Target, an acyl carrier protein from unclassified Pseudomonas: MNATPLAVIADYFLREPNELLPHLHLIDDLGADSLEILEITEALNERLGIDIPERQLAHIRTVGELCALAHSQIR
Starting nanobody, numbered sequentially from its first residue: EVQLVESGGGTVQPGGSLRLSCEVSGTSVSIKLMGWDRQAPGKQRELVATITDNGVTEYADSVKGRFAISRDKDKNTVYLEMNNLKPEDTAVYYCDVVYSPRGSRILRSSWGQGTQVTVSS

The predicted pose of the binder on its target:
């Protein structure tokens, strides 16, 4: 399986998947801003065929949290 | 808030096996994702393996076929079964968890203090 949440996030930041530790903060550690978080989320939705609830994004801080949220949407 | 207790580390010879455990304790929580990362001396911390609450696993290329991640849903415990260990697997191994508090859709993260694995002759 080539498209996983971690792989999509790693591609966005131009990093290898094993560099994306679950506890890394999207903003504080990876330097994303709010627009970039929305762009990553859209990439997740498109590449995985899912629909991440926008309301839940407001509380997402880490790579692991975003991965878990994305996984919850996959059938 | 949760607490993580890692165990199972130690010293083994090349080709040996170890089984790491990470038990998540605290108030009633729903575990959504657990994983292991590691940091070898002089190297950057790297992801080893993850497992979701529905059993989807992912492995770093360097450990595929040698390591197996699993969980015991009844105990909120994740395991890393490490086989055919090599000197390059020597590292401190850390447990990561993503969980939601009872009655909540909010996701939270926690990680452990680490357990040493040493592979040497």

The structures and binding effects described here are all computed estimates, not measurements, and would need experimental confirmation.

## Mutant 1: Val29 to Ile and Arg105 to Leu

Swapping the nanobody's Val29 to Ile and Arg105 to Leu comes out ahead in the prediction, by a plain margin. Position 29, in CDR1, has no steady contact with the target before or after. In CDR3, the binder's Arg105 sits close to the target's Arg55, a helix residue of the same charge. Leu105 packs on the neighboring target residue Gln56 instead. Relief from charge repulsion probably helps, though the two swaps are not separated. Both are carried into the template.

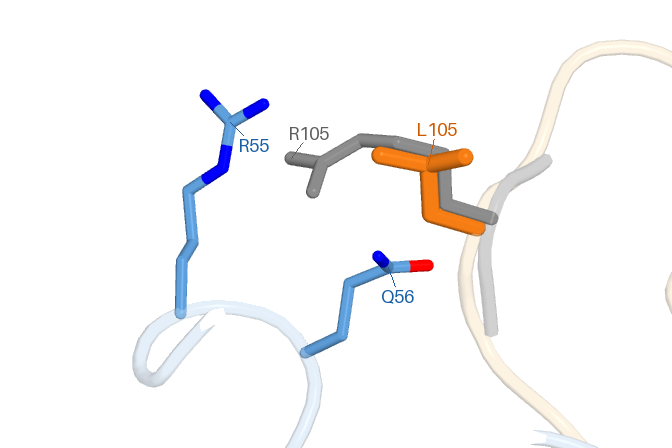
Arg105 to Leu in close-up, with the old side chain in gray, the new one in orange and the target's Arg55 and Gln56 in blue. Each close-up shows one of several predicted models, with close polar atoms joined by dashes; the text follows the consensus of the predictions, so the two can differ.

## Mutant 2: Asp96 to Leu and Leu107 to Gly

With Asp96 to Leu and Leu107 to Gly, both in CDR3, predicted binding is far weaker. In the template, the binder's Asp96 packs on Pro22 and hydrogen-bonds to His23 in a target loop, while Leu107 packs on the helical target residues Glu65 and Leu69. The model finds no dependable placement for the mutant, so its new contacts cannot be read. A likely reason is that leucine cannot replace aspartate's polar contact and glycine has no side chain to pack. The pair is dropped.

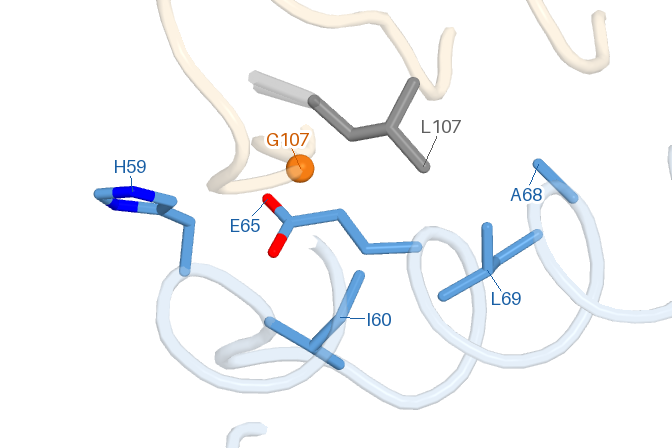
Leu107 to Gly, laid onto the template's pose, near the target's His59, Ile60, Glu65, Ala68 and Leu69.

## Mutant 3: Leu107 to Arg and Ser109 to Phe

Leu107 to Arg and Ser109 to Phe, again in CDR3, are together computed to be strongly unfavorable. The binder's Ser109 hydrogen-bonds to the target's Thr62 and Glu65, and its backbone also bonds to Glu65. Leu107 supplies packing on Glu65 and Leu69. No reliable pose emerges for the mutant. Phenylalanine is much larger than serine and lacks its hydroxyl, which may cost those polar contacts; the share owed to Arg107 is unknown. The template is unchanged.

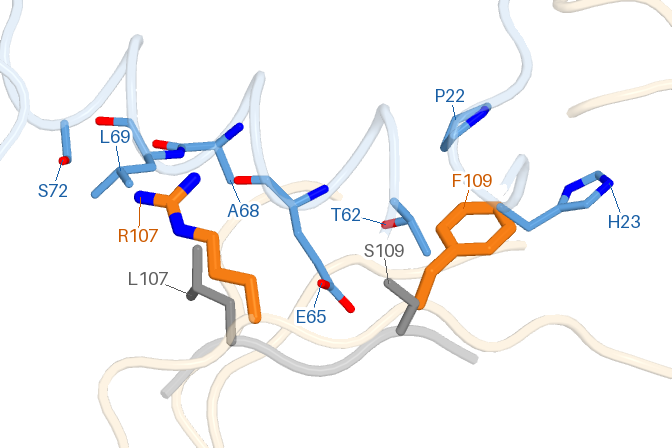
Leu107 to Arg and Ser109 to Phe, laid onto the template's pose, with the target's Pro22, His23, Thr62, Glu65, Ala68, Leu69 and Ser72.

## Mutant 4: Glu58 to Leu and Leu107 to Asn

Glu58 to Leu, in CDR2, and Leu107 to Asn, in CDR3, give a mutant predicted to bind much more weakly. The template's Glu58 hydrogen-bonds to and packs on Thr4, in a loop near the start of the target. Leu107 keeps its packing on the target's Glu65 and Leu69. The mutant's own contacts are too uncertain to describe. Each swap reverses the polarity of a side chain in contact, a plausible reason for the loss, but the blame cannot be divided. Neither is kept.

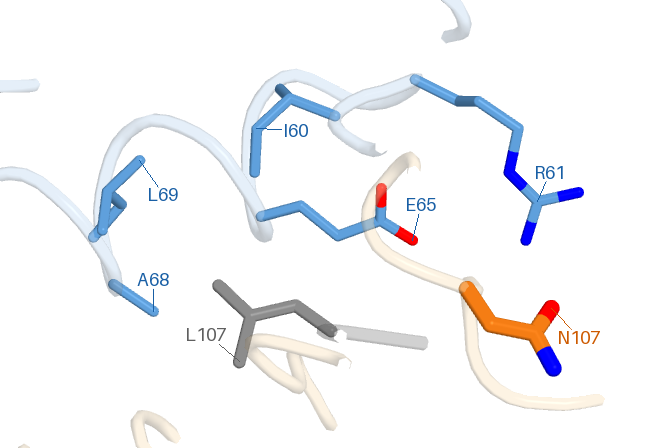
Leu107 to Asn, laid onto the template's pose, beside the target's Ile60, Arg61, Glu65, Ala68 and Leu69.

## Mutant 5: Thr50 to Ser and Glu58 to Met

Two CDR2 swaps, Thr50 to Ser and Glu58 to Met, come out far behind in the prediction. The binder's Thr50 makes only a marginal contact with the target's Pro22, and serine is a modest change. Glu58 has more to lose: its hydrogen bond to the target's Thr4, which methionine's nonpolar side chain would not be expected to replace. That makes Glu58 the likelier source of the drop, but the model offers no trustworthy pose to confirm it. The template stands.

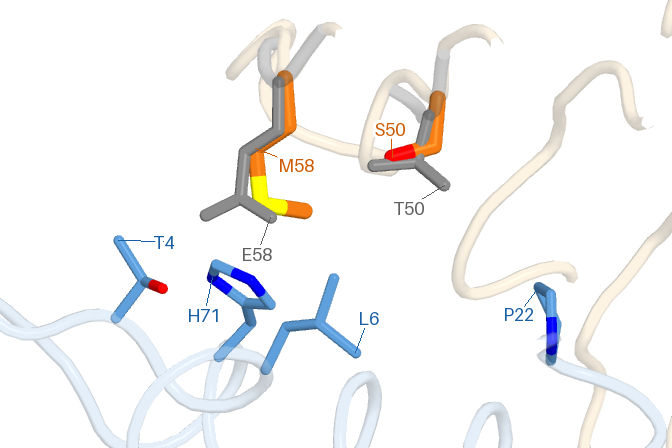
Thr50 to Ser and Glu58 to Met, laid onto the template's pose, with the target's Thr4, Leu6, Pro22 and His71.

## Mutant 6: Val56 to Thr and Leu107 to Asn

Val56 to Thr, in CDR2, joined with Leu107 to Asn is predicted to bind far worse. The binder's Val56 only grazes the target's helical His71, whereas Leu107 packs on Glu65 and Leu69. Asparagine at 107 has now appeared with two different partners, and both mutants fall sharply. This fits the idea that a polar side chain suits the spot beside Leu69 poorly, without proving it, since the pose is again unresolved. Both swaps are set aside.

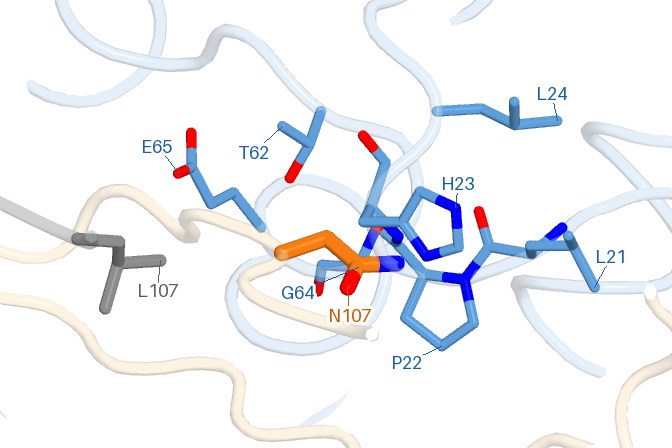
Leu107 to Asn, laid onto the template's pose, with the target's Leu21, Pro22, His23, Leu24, Thr62, Gly64 and Glu65.

## Mutant 7: Val98 to Thr and Arg108 to Ser

For Val98 to Thr with Arg108 to Ser, both in CDR3, predicted binding is much weaker. Here the pose can be read. The binder's Val98 packs on the target's Gly64, Glu65 and Ala68, along one helix; Thr98 keeps the first two and loses Ala68. Ser108 touches the target as lightly as Arg108 did, and the binder's Leu33 gains packing on Gly64. Threonine's added polarity may suit the Ala68 contact less well, but so small a change in contacts does not fully explain so large a drop. The template keeps Val98 and Arg108.

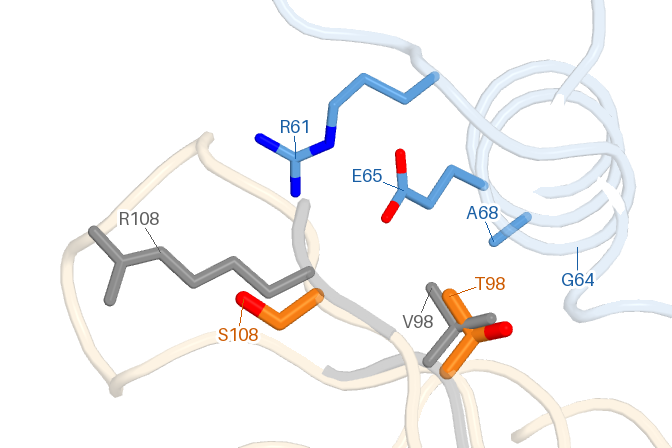
Val98 to Thr and Arg108 to Ser, with the target's Arg61, Gly64, Glu65 and Ala68.

## Mutant 8: Leu33 to Phe and Glu58 to Arg

Leu33 to Phe, in CDR1, and Glu58 to Arg, in CDR2, are jointly computed to be highly unfavorable. The binder's Leu33 lies lightly against the target's Gly64, Cys67 and Ala68, and Glu58 holds its hydrogen bond to Thr4. No clear pose is available for the mutant. Phenylalanine may be too bulky beside such small target residues, while Arg58 reverses the charge at its own position; either could matter. Neither swap goes forward.

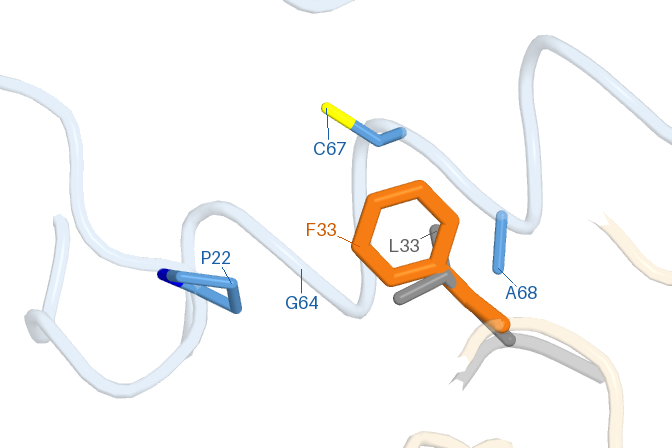
Leu33 to Phe near the target's Pro22, Gly64, Cys67 and Ala68.

## Mutant 9: Asn54 to Arg and Leu105 to Phe

Asn54 to Arg, in CDR2, and Leu105 to Phe, in CDR3, make a mutant predicted to bind more tightly, by a plain margin. The binder's Asn54 has no steady contact, but the side chain of Arg54 hydrogen-bonds to the backbone of the target's His71, Ser72 and Ile74 and also packs on Ser72. At 105, packing on the target's Gln56 widens to include Arg55 and His59. Longer reach at one site and a larger aromatic surface at the other probably both contribute, in unknown shares. The template now carries both swaps.

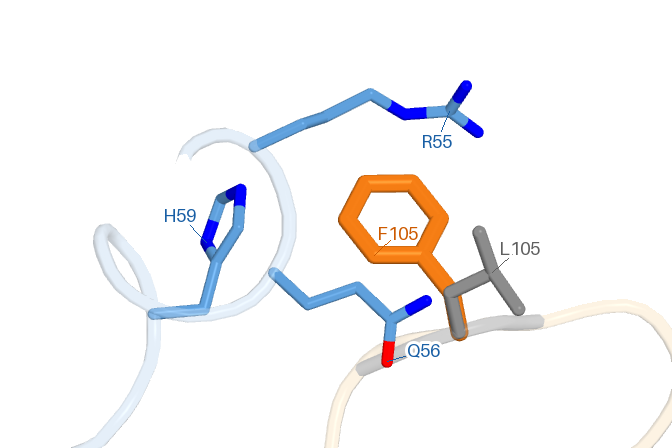
Leu105 to Phe, with the target's Arg55, Gln56 and His59.

## Mutant 10: Thr52 to Ser and Val98 to Gln

Thr52 to Ser, in CDR2, with Val98 to Gln, in CDR3, falls far behind in the prediction. The binder's Thr52 packs on the target's His71, and Val98 on Gly64, Glu65 and Ala68. The mutant's contacts cannot be assigned with any confidence. Glutamine is longer and more polar than valine, which may not suit the small residues on that helix; losing threonine's methyl group could also play a part. The template is retained.

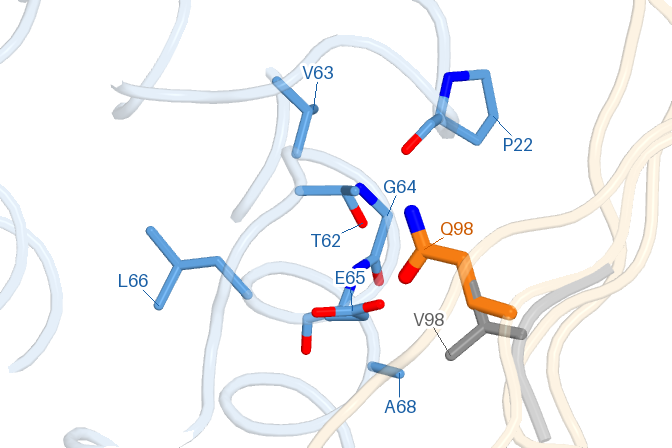
Val98 to Gln, laid onto the template's pose, with the target's Pro22, Thr62, Val63, Gly64, Glu65, Leu66 and Ala68.

## Mutant 11: Phe105 to Tyr and Ile106 to Val

Phe105 to Tyr and Ile106 to Val, neighbors in CDR3, are together computed to be neutral, about level with the template. The binder's Tyr105 still packs on the target's Gln56 but no longer on Arg55 or His59. Val106 keeps the packing on His59 that Ile106 had, and the binder's Leu33 gains packing on Ala68. Both swaps preserve the general character of the side chain, aromatic at 105 and branched and nonpolar at 106, which may be why little changes. They are not carried forward.

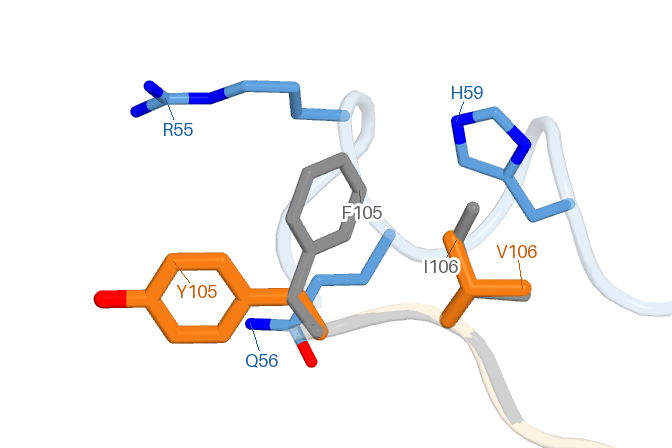
Phe105 to Tyr and Ile106 to Val, with the target's Arg55, Gln56 and His59.

## Mutant 12: Leu33 to Ala and Ile106 to Thr

Leu33 to Ala, in CDR1, plus Ile106 to Thr, in CDR3, is predicted to bind much worse. The binder's Leu33 makes light contact with the target's Gly64, Cys67 and Ala68, and Ile106 packs on His59. The model does not settle on a pose for the mutant. Alanine is smaller and threonine more polar than the residue it replaces, so lost nonpolar contact is a reasonable guess at either site. The template is left alone.

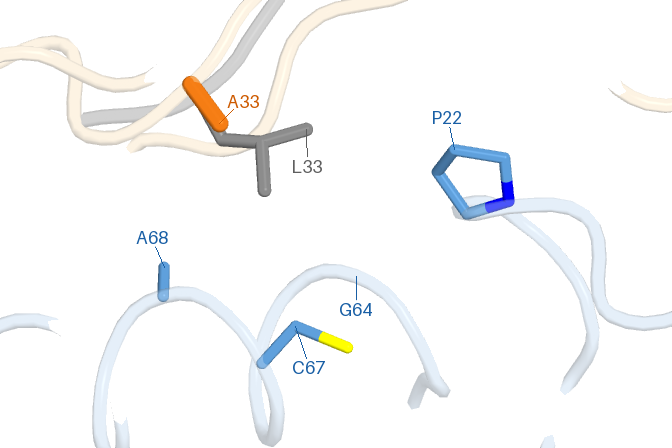
Leu33 to Ala, laid onto the template's pose, with the target's Pro22, Gly64, Cys67 and Ala68.

## Mutant 13: Val56 to Asp and Ile106 to Thr

With Val56 to Asp, in CDR2, and Ile106 to Thr, predicted binding is again far weaker. The binder's Asp56 actually packs more firmly on the target's His71 than Val56 does. Thr106, however, has no steady contact where Ile106 packed on His59. Nearby, the binder's Phe105 loses His59 and Leu107 loses Leu69, while Leu33 gains Ala68. The smaller, more polar threonine may weaken this nonpolar cluster, although Asp56 is not cleared. Both swaps are discarded.

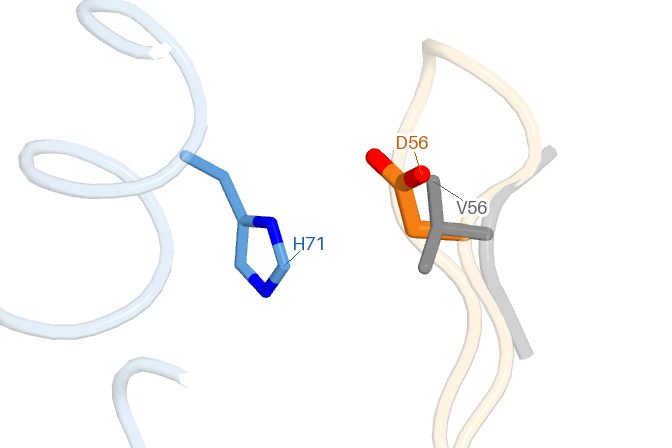
Val56 to Asp beside the target's His71.

## Mutant 14: Asp96 to Arg and Phe105 to Met

Asp96 to Arg and Phe105 to Met, both in CDR3, are computed to be markedly unfavorable as a pair. The binder's Asp96 packs on the target's Pro22 and hydrogen-bonds to His23; Phe105 packs on Arg55, Gln56 and His59. No usable pose is predicted for the mutant. The charge reversal at 96 is the more drastic change and may weigh more than the loss of the aromatic ring, but the contacts cannot settle it. The template remains in place.

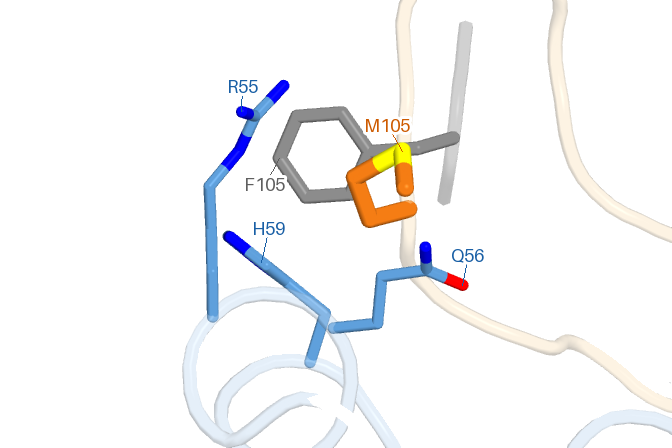
Phe105 to Met, laid onto the template's pose, with the target's Arg55, Gln56 and His59.

## Mutant 15: Arg54 to Asn and Phe105 to Arg

Arg54 to Asn, in CDR2, and Phe105 to Arg, in CDR3, yield a mutant predicted to bind far more weakly. Both positions return to their starting residues. The binder's Asn54 makes no steady contact, so the hydrogen bonds to the backbone of the target's His71, Ser72 and Ile74 disappear. Arg105 gives up the packing of Phe105 and again lies near the target's Arg55, where like charges probably repel. The template keeps Arg54 and Phe105.

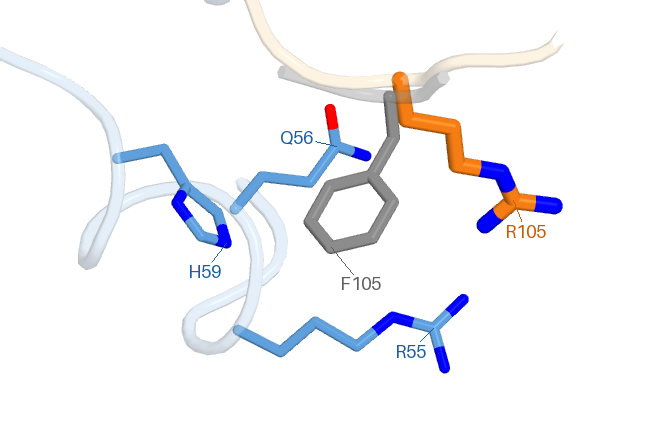
Phe105 to Arg, with the target's Arg55, Gln56 and His59.

## Mutant 16: Ile106 to Asn and Arg108 to Lys

Ile106 to Asn and Arg108 to Lys, in CDR3, come out behind in the prediction, by a plain margin. The binder's Asn106 still packs on the target's His59 and adds a hydrogen bond to it. Lys108 grazes Glu65 much as Arg108 does. Meanwhile, the binder's Phe105 loses its packing on Arg55. The new hydrogen bond evidently does not compensate in the prediction, perhaps because asparagine is a poorer nonpolar partner than isoleucine. These swaps are not adopted.

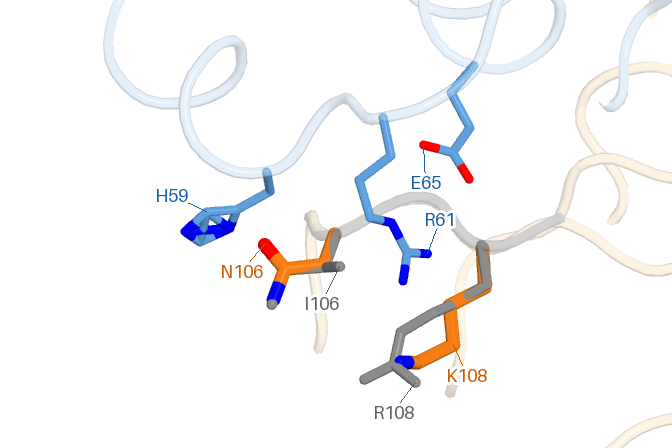
Ile106 to Asn and Arg108 to Lys, with the target's His59, Arg61 and Glu65.

## The best design

The design with the strongest predicted binding is the template set by mutant 9. It differs from the starting nanobody by Val29 to Ile, Asn54 to Arg and Arg105 to Phe, and is predicted to bind far better than that start. Its modelled interface is held with moderate confidence.

Final nanobody: EVQLVESGGGTVQPGGSLRLSCEVSGTSISIKLMGWDRQAPGKQRELVATITDRGVTEYADSVKGRFAISRDKDKNTVYLEMNNLKPEDTAVYYCDVVYSPRGSFILRSSWGQGTQVTVSS

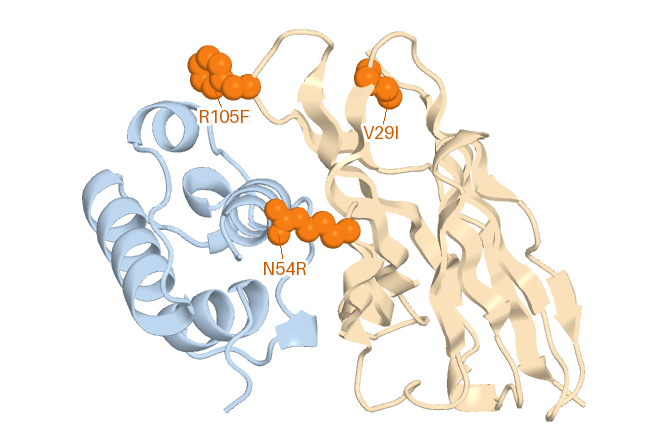
The whole final complex, with the target in pale blue, the nanobody in pale orange and the side chains that differ from the start as orange spheres.

## What this target wants from a binder

The predictions favor a CDR3 with mostly nonpolar contacts along the target's helices. Position 105 should avoid positive charge near the target's Arg55; Phe is favored, and Tyr is tolerated alongside Val106. Position 106 suits Ile or Val against His59, while mutants with Thr or Asn there fare worse. Leu107 and Val98 look best left alone: every mutant that changes either one, always with a partner swap, drops sharply.

Polar contacts matter at particular points. Asp96, facing the target's Pro22 and His23, and Ser109, facing Thr62 and Glu65, are worth keeping, since mutants that replace them lose heavily. In CDR2, a long, hydrogen-bonding Arg54 is favored for reaching the backbone near the end of the target, although its benefit is never separated from that of position 105.

Other positions call for caution. Replacing Leu33 with a larger or smaller residue, or Glu58 with a nonpolar or positive one, accompanies large predicted losses, but always in pairs, and the contact between Glu58 and Thr4 is not among those modelled in the final design. Thr52 and Val56, near His71, are likewise unresolved. The framework residues Asp37, Arg45, Glu46, Leu47 and Trp111 contact the target around Asn18 to His23; no swap tests them, so keeping them is simply the cautious choice.